# A minibinder against a metal-dependent hydrolase

The target is a metal-dependent hydrolase, or possibly one domain of it.

Target sequence: MRYLTGYSEAVRAQMQAIHARQGLGRLLLARYPAPHGMRTDRALHAFVTELKTEHLRRAPPIDKVLYDSKLQVVQHALGLHTAISRKQGARLKASREIRIASVFKDVPHDFLQMIVVHELAHLKERDHDRAFYQLCESMEPRYHQLELDLRLYLTHLEATGERLWSGSGSSGAHAGADPQPAAGGRL

Starting binder: MSKVEEFFKKLPKIVKFIIESGPTEEEFEEYMQELIKVFYSIDDDENIDFYRYPIEQLYLKYTLYLLDQ

Co-folded model of the target and the binder:
């Protein structure tokens, strides 16, 4: 598409401009005041199964769902790609696994929902093409906004080391207004 | 000129208008959802991530607008 030339550079420049401003942490905390409570593999599995049943009922069942500390969220200027050490269907012909990077233990519910939607969409769409993103949008209408806010957060976290959410949702609102890093919120 | 090309030519003015109106986050969400519907209604099956970039640009412009308030 010739008319899309320069948009990737514009998106990158806007991301840089946002990070050059103060207040991104406060804005993200206002949008997402609390982390989710699904910190165990069992709770995560129940959540994934609920979403799969709601949106992809006819897809094969998921045999295993877990947080994985060895996974990395690969970020580039134009989107996110989760690096998965195991691919579903390619590893065991009788089992299907979904693995979520452990950084998602300490994020808002909406960020966790977005990444679960991303992984569920791969049950039907292998590539990150138009059909894949249409499927993501059908499961989560805010998919693009959530992905962008997650990219903003992950860049902030990498640059500053500051976690905005720390297993304790009630204290997350204070982290943006109070630069007391040692306390970290608790649920 | 295709409907896709016509839409992308209008888009910068639409984006500018939306931001300059100073929408609330709720109003902006509605604008975003309408634009997303338009993008996915266009029957141009080029298998490229670039369908998302205008949507992403609008969201980031609004995020910058909020940070500058």
């Amino acid at each position: 598409m010739r008319y899309l030339t320069g948009y990737s550079e514009a998106v990158r420049a806007q991301m840089q401009a946002i990070h050059a401003r103060q207040g991104l942490g406060r804005l993200l905390l206002a949008r997402y005041p609390a982390p989710h409570g699904m910190r165990t593999d069992r709770a995560l599995h129940a959540f994934v199964t609920e979403l799969k049943t709601e949106h992809l009922r006819r897809a094969p069942p998921i045999d295993k769902v877990l947080y994985d500390s060895k996974l990395q969220v690969v970020q580039h200027a134009l989107g996110l790609h989760t690096a998965i050490s195991r691919k579903q269907g390619a590893r065991l012909k009788a089992s299907r696994e979904i693995r979520i990077a452990s950084v998602f233990k300490d994020v808002p519910h909406d960020f966790l929902q977005m990444i679960v939607v991303h992984e569920l969409a791969h049950l039907k769409e292998r590539d990150h093409d138009r059909a894949f993103y249409q499927l993501c949008e059908s499961m989560e209408p805010r998919y693009h906004q959530l992905e962008l806010d997650l990219r903003l957060y992950l860049t902030h976290l990498e640059a500053t080391g500051e976690r905005l959410w720390s297993g304790s949702g009630s204290s997350g609102a204070h982290a943006g207004a109070d630069p007391q890093p040692a306390a970290g919120g608790r649920l | 000129m295709s409907k896709v090309e016509e839409f992308f030519k209008k888009l910068p003015k639409i984006v500018k208008f939306i931001i300059e109106s100073g929408p609330t986050e709720e109003e902006f969400e509605e604008y975003m959802q309408e634009l997303i519907k338009v993008f996915y209604s266009i029957d141009d099956d080029e298998n490229i991530d670039f369908y998302r970039y205008p949507i992403e640009q609008l969201y980031l412009k609004y995020t910058l607008y909020l940070l500058d308030q």

All structures and outcomes here are computed predictions, and none has been tested by experiment.

## The binder's third helix and its neighbours

The first variant combines I36L/L64Y, and its predicted affinity is lower than the starting design's. In the binder's second helix, Leu36 settles against the target's His144, which isoleucine only grazed. In the third, Tyr64 keeps the target's Ala17, Ile18 and Arg21 but loses Gln14, so the ring may fit less well than leucine.

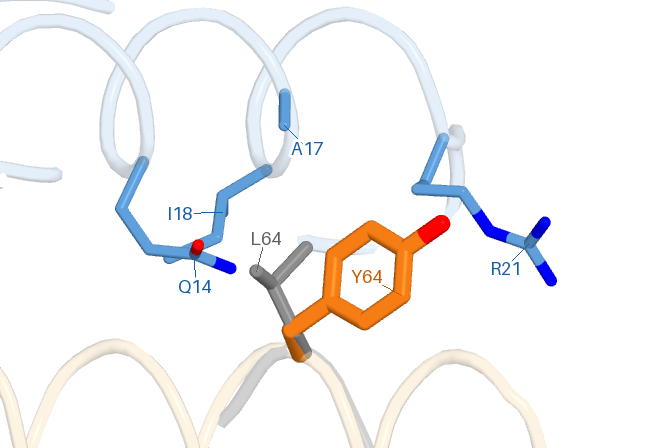
L64Y beside the target's Gln14, Ala17, Ile18 and Arg21, with the old side chain gray, the new one orange and target residues blue. Here and below, any dashes link polar atoms that lie close in one sampled model; the discussion ignores those that don't recur across predictions.

Y40F/Y53N/T63I brings a large predicted loss. Without a hydroxyl, binder residue 40 gives up its hydrogen bond to the target's His144. The small Asn53 abandons the target's Tyr7 and Leu78, while Ile63 adds contact with its Leu152. Shedding two tyrosines' interactions plausibly outweighs that addition.

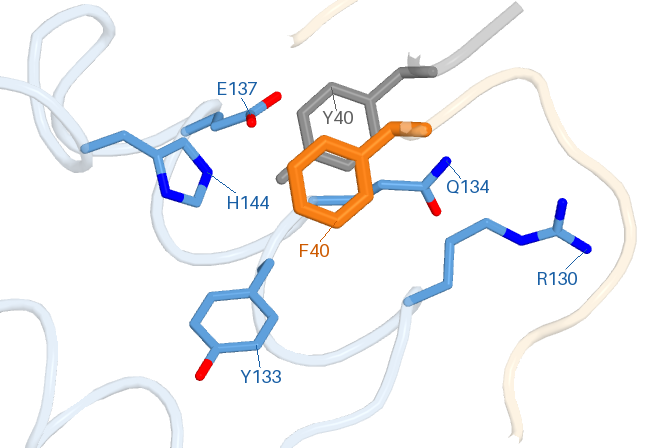
Y40F with the target's Arg130, Tyr133, Gln134, Glu137 and His144.

With I48V/L60F/L64I, predicted affinity is essentially unchanged. The binder's Val48 finds the target's Asp129, Arg130 and Tyr133, and Phe60 extends leucine's hydrophobic contacts to the target's Leu152. Ile64, however, loses the target's Gln14 and Ala17. These changes may cancel, and the starting design remains the current lead.

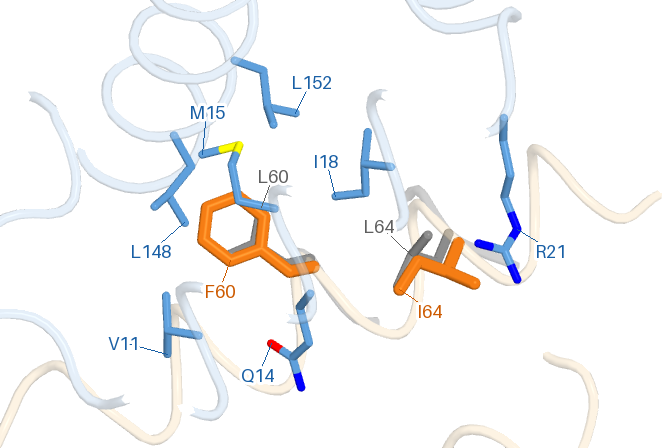
L60F and L64I among the target's Val11, Gln14, Met15, Ile18, Arg21, Leu148 and Leu152.

I42L/E46Q/R52L/L67D is predicted to destabilize the complex severely, leaving no reliable binding mode. In the lead, the binder's Leu67 lies against the target's Ile18, Arg21, Gly23 and Leu27, a largely nonpolar patch where aspartate would be costly to desolvate. Leucine at 52 also cannot reproduce arginine's salt bridge to the target's Glu147. Either could contribute, as could the two loop edits.

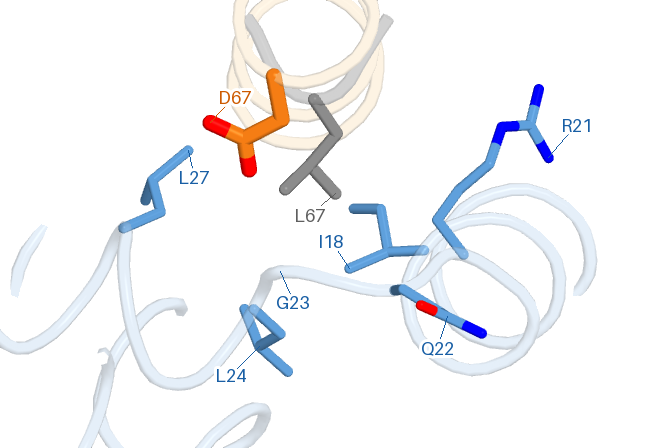
L67D, overlaid on the lead's pose, near the target's Ile18, Arg21, Gly23 and Leu27.

## The loop and the start of the third helix

The next variant, I48F/Y53Q, gives a predicted gain. The binder's Ile48 had no persistent partner, whereas Phe48 rests against the target's Arg130 and Tyr133, both good neighbours for an aromatic ring. Gln53 exchanges tyrosine's contacts with the target's Tyr7 and Leu78 for a hydrogen bond to its Ser8. The new interactions apparently compensate for the binder's Arg52 losing its salt bridge to the target's Glu147. Both edits are carried forward in the current lead.

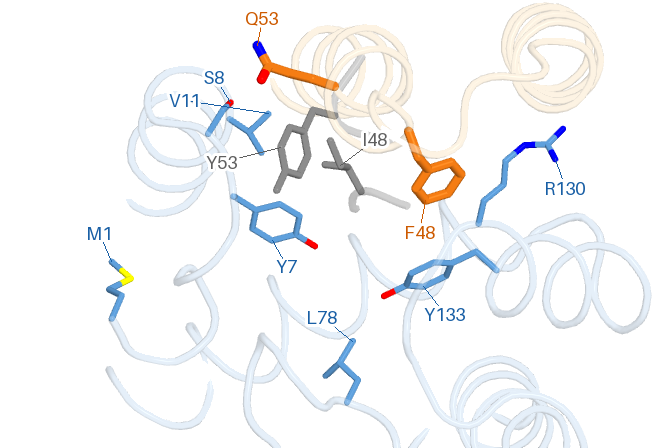
Y53Q and I48F with target residues including Tyr7, Ser8, Leu78, Arg130 and Tyr133.

The modelled interface deteriorates with M32F/Y40F/S41A/T63I. The binder's Phe32 adds contact with the target's His144, and Ala41 brushes its Arg130. But Phe40 forfeits hydrogen bonds to the target's His144 and Tyr133 backbone, and Ile63 forfeits threonine's bond to its Arg31. The extra nonpolar contact seems not to repay these polar losses.

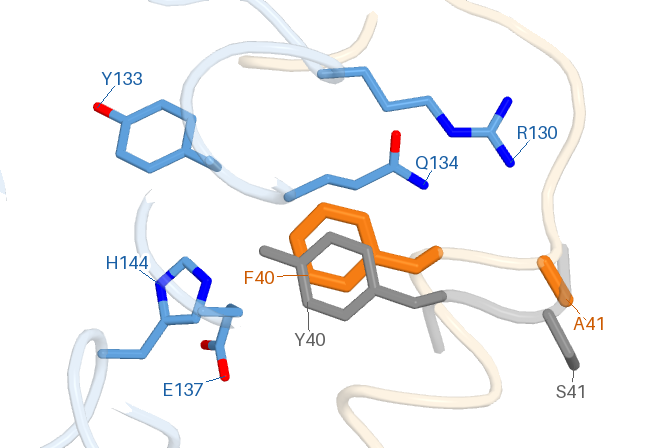
Y40F and S41A beside the target's Arg130, Tyr133, Gln134, Glu137 and His144.

## The outer contacts of both helices

Predicted affinity is far lower for E29Y/Y40W/L67D/D68L, which cannot be placed on the target with confidence. The edits remove the binder groups that hydrogen-bond to the target's Gln145 (from Glu29) and pair with its Arg21 (from Asp68), and they enlarge the ring at 40. Aspartate again replaces the binder's Leu67, strengthening the suspicion that this site needs a hydrophobic residue.

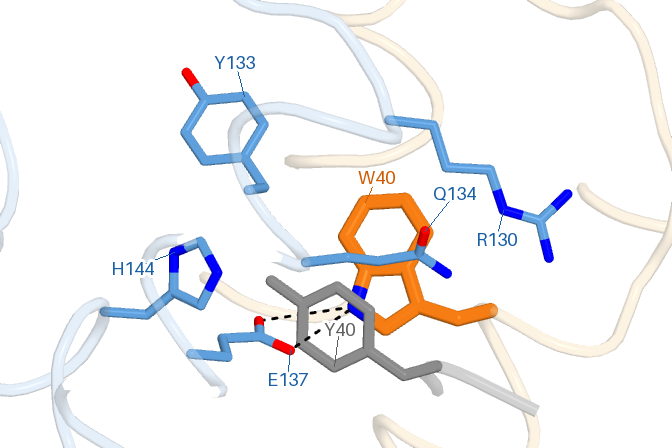
Y40W with the target's Arg130, Tyr133, Gln134, Glu137 and His144.

A large predicted loss also follows E46P/T63I/D68N, again without a dependable structure. The binder's Glu46 had no lasting target contact, though proline could constrain its loop. Ile63 cannot hydrogen-bond to the target's Arg31, and neutral Asn68 cannot form a salt bridge with its Arg21. Weakening two polar links near the end of the third helix is one possible explanation.

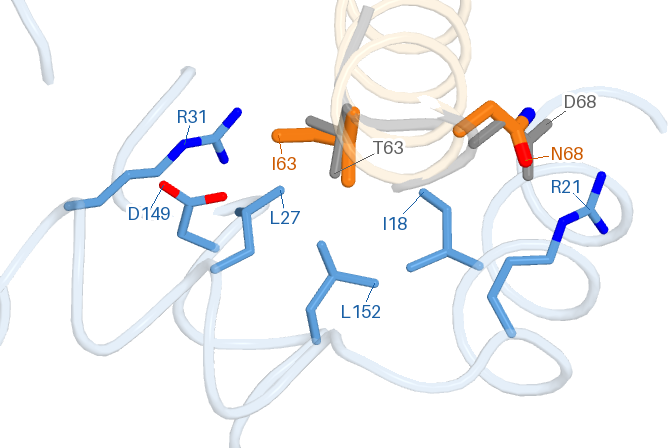
T63I and D68N, overlaid on the lead's pose, with target residues including Ile18, Arg21, Leu27 and Arg31.

## The centre of the interface

Y40F/F48M/E56S/T63V makes the modelled interface much worse. The binder's Met48 still reaches the target's Arg130 and Tyr133, but the short Ser56 loses its Tyr7. Phe40 and Val63 lack the hydroxyls that bonded to the target's His144 and Arg31, and hydrogen bonds to its Gln145 and Ser8 vanish too. The cost may be spread across these sites.

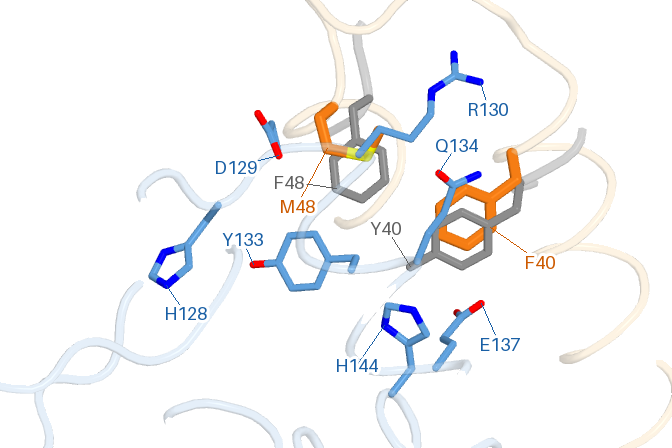
Y40F and F48M with target residues including Asp129, Arg130, Tyr133 and His144.

For I42L/R52V/L60F, predicted affinity is lower. The binder's Phe60 covers more hydrophobic surface than leucine, adding the target's Val11, Leu148 and Leu152. Meanwhile Leu42 loses the loop's backbone hydrogen bond to the target's Arg130, and Val52 loses arginine's light contact with its Tyr133 and His144. As before, broader contact at 60 comes with no overall benefit, although the accompanying edits could mask one.

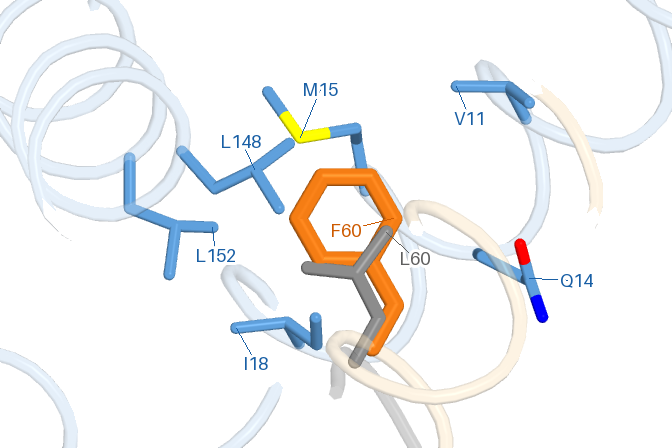
L60F among the target's Val11, Gln14, Met15, Ile18, Leu148 and Leu152.

E29K/Q53M/Y59F/L64F is predicted to destabilize the complex greatly, and its placement is uncertain. In the lead, the binder's Tyr59 hydrogen-bonds to the target's Arg31 and Asp149, which a phenylalanine side chain cannot do. Met53 removes the amide available to the target's Ser8, Lys29 reverses a charge near its Arg142, and Phe64 adds bulk by its Ile18. Their separate costs cannot be resolved.

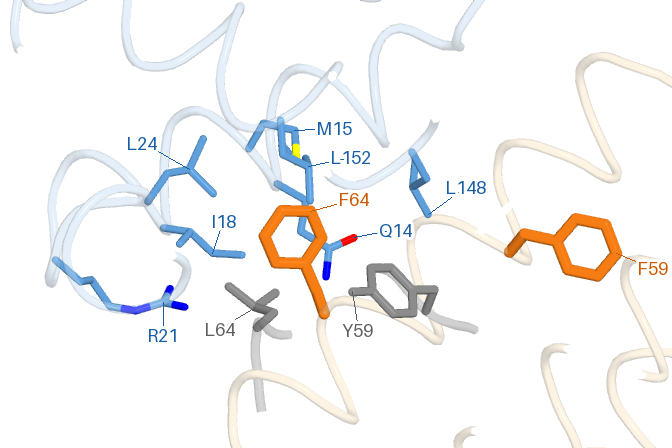
L64F and Y59F with target residues including Gln14, Ile18, Arg21, Leu148 and Leu152.

Combining Y40F/Q53Y/E56D yields a predicted loss. The binder's restored Tyr53 spreads across the target's Tyr7, Ser8, Val11, Ala77 and Leu78 and bonds to the Ala77 backbone, but gives up the bond to Ser8. Asp56 gains a hydrogen bond to the target's His144 as Phe40 loses one. With so much new contact, the structure offers no clear explanation.

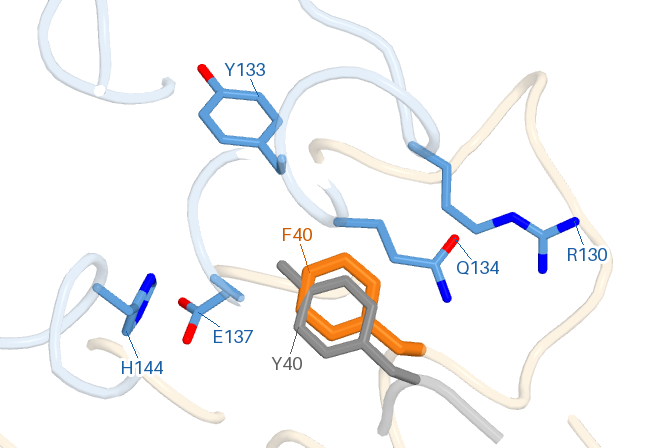
Y40F near the target's Arg130, Tyr133, Gln134, Glu137 and His144.

The modelled interface deteriorates sharply with E29R/I42D/F48W. The binder's Trp48 retains phenylalanine's partners, and Asp42 keeps the backbone bond to the target's Arg130. Arg29, however, loses the hydrogen bond to the target's Gln145 and lies against its Arg142. Repulsion between the arginines is a plausible cause, though no variant isolates it.

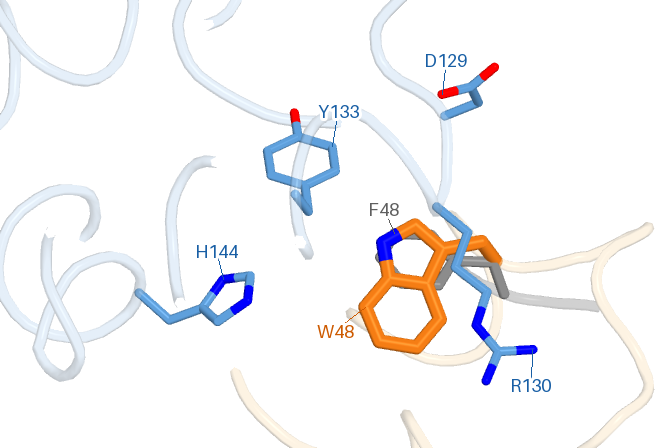
F48W beside the target's Asp129, Arg130, Tyr133 and His144.

I42N/R52A/Y59E/K61R has far lower predicted affinity and no well-defined binding mode. Glutamate at binder position 59 removes a ring that lay against the target's Gln145 and Leu148, and would put negative charge near its Asp149. Ala52 strips away most of another side chain. These seem likelier liabilities than the conservative change at the binder's Lys61, which only skimmed the target's Gln14.

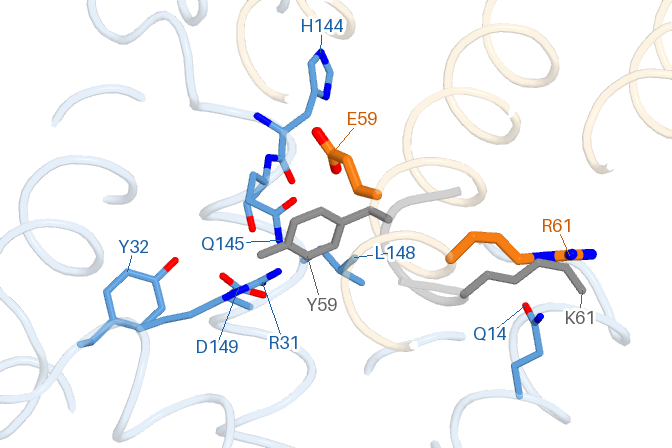
Y59E and K61R with target residues including Gln14, Arg31, Gln145, Leu148 and Asp149.

## The second helix and the loop

M32F/I36K/E46P/P54K is predicted to stabilize the complex. The binder's Ile36 simply rested against the target's Glu137. Lys36 forms a salt bridge with it and hydrogen-bonds to the target's Gln145 and Pro141 backbone, a good match between a long cationic side chain and oxygen-rich surroundings. Phe32 keeps methionine's contact with the target's Gln145, while Pro46 and Lys54 make no sustained target contact. The binder's Glu29 also gains a salt bridge to the target's Arg142.

Lys36 is the most visible explanation, but it is not tested alone. All four edits enter the current lead, including two that earlier appeared in variants with predicted losses.

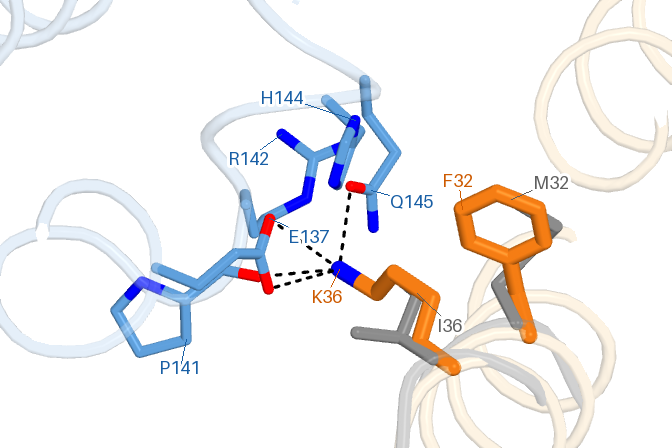
I36K and M32F beside the target's Glu137, Pro141, Arg142, His144 and Gln145.

E25D/I42K/R52Q causes a steep predicted loss, with no trustworthy placement. The binder's shorter Asp25 may struggle to reach glutamate's salt-bridge partner, the target's Arg31. Lys42 would bring positive charge near the target's Arg130, and Gln52 replaces an arginine lying along its Tyr133 and His144. Any of these could matter.

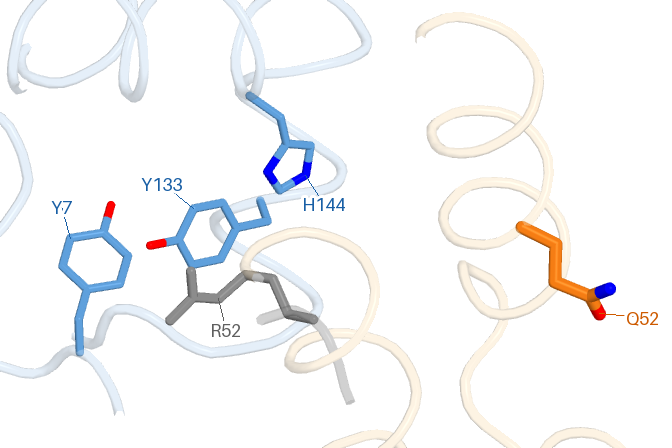
R52Q, overlaid on the lead's pose, with the target's Tyr7, Tyr133 and His144.

With Y40F/I55L/L64M, predicted affinity is higher. The binder's Phe40 loses the hydrogen bond to the target's His144 but keeps the backbone bond to Arg130, and its ring now lies against the target's Tyr133, Glu137 and His144 as well as Gln134. The binder's Arg52 gains a hydrogen bond to the target's Tyr133, although Gln53 and Glu56 lose their bonds to the target's Ser8 and His144. Met64 keeps leucine's partners, and Leu55 stays clear of the target.

Y40F previously appeared only in variants with predicted losses. It may suit a lead containing Lys36, or its companion edits may account for the difference. All three edits are kept.

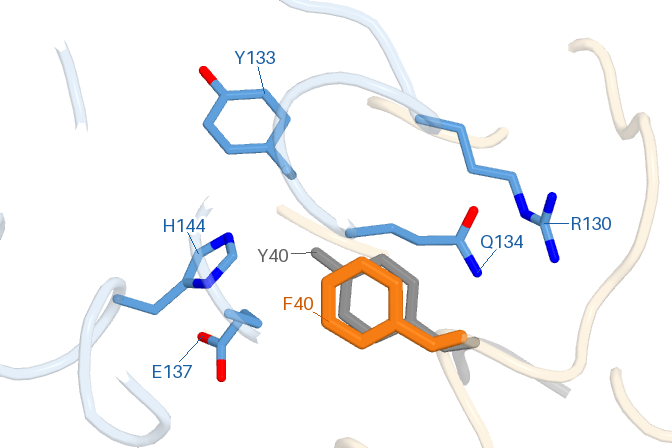
Y40F among the target's Arg130, Tyr133, Gln134, Glu137 and His144.

## The interface as a whole

This last variant is the best overall, carrying M32F/I36K/Y40F/E46P/I48F/Y53Q/P54K/I55L/L64M. Its interface is modelled with confidence, and its predicted affinity is far higher than the starting design's.

Final binder: MSKVEEFFKKLPKIVKFIIESGPTEEEFEEYFQELKKVFFSIDDDPNFDFYRQKLEQLYLKYTMYLLDQ

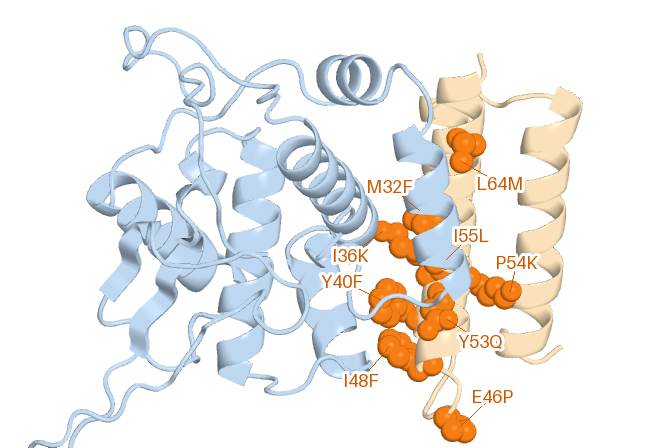
The final complex, with the target pale blue, the binder pale orange and side chains that differ from the start as orange spheres.

The predictions favor a binder that covers the target's hydrophobic surface around Met15, Ile18 and Leu27 with aliphatic side chains: Leu60, Met64, Leu66 and Leu67. Beside these, the binder's Tyr59 supplies both a ring and hydrogen bonds to the target's Arg31 and Asp149. At the target's Arg130 and Tyr133, the favored arrangement is phenylalanine at binder positions 40 and 48, with Ile42 and Arg52 retained.

Around these contacts, the predictions favor complementary charge. The binder's Lys36 meets the target's Glu137, while its Glu25, Glu29, Asp43 and Asp68 pair with the target's Arg31, Arg142, Arg130 and Arg21, respectively.

The binder changes to avoid appear to be acids at 59 or 67, positive charge at 29, aromatic rings at 64, and loss of the hydroxyl at 59 or 63 or the charge at 68. Because every variant combines edits, these preferences are inferences, and as position 40 shows, an edit seen in several predicted losses can still belong in the best design.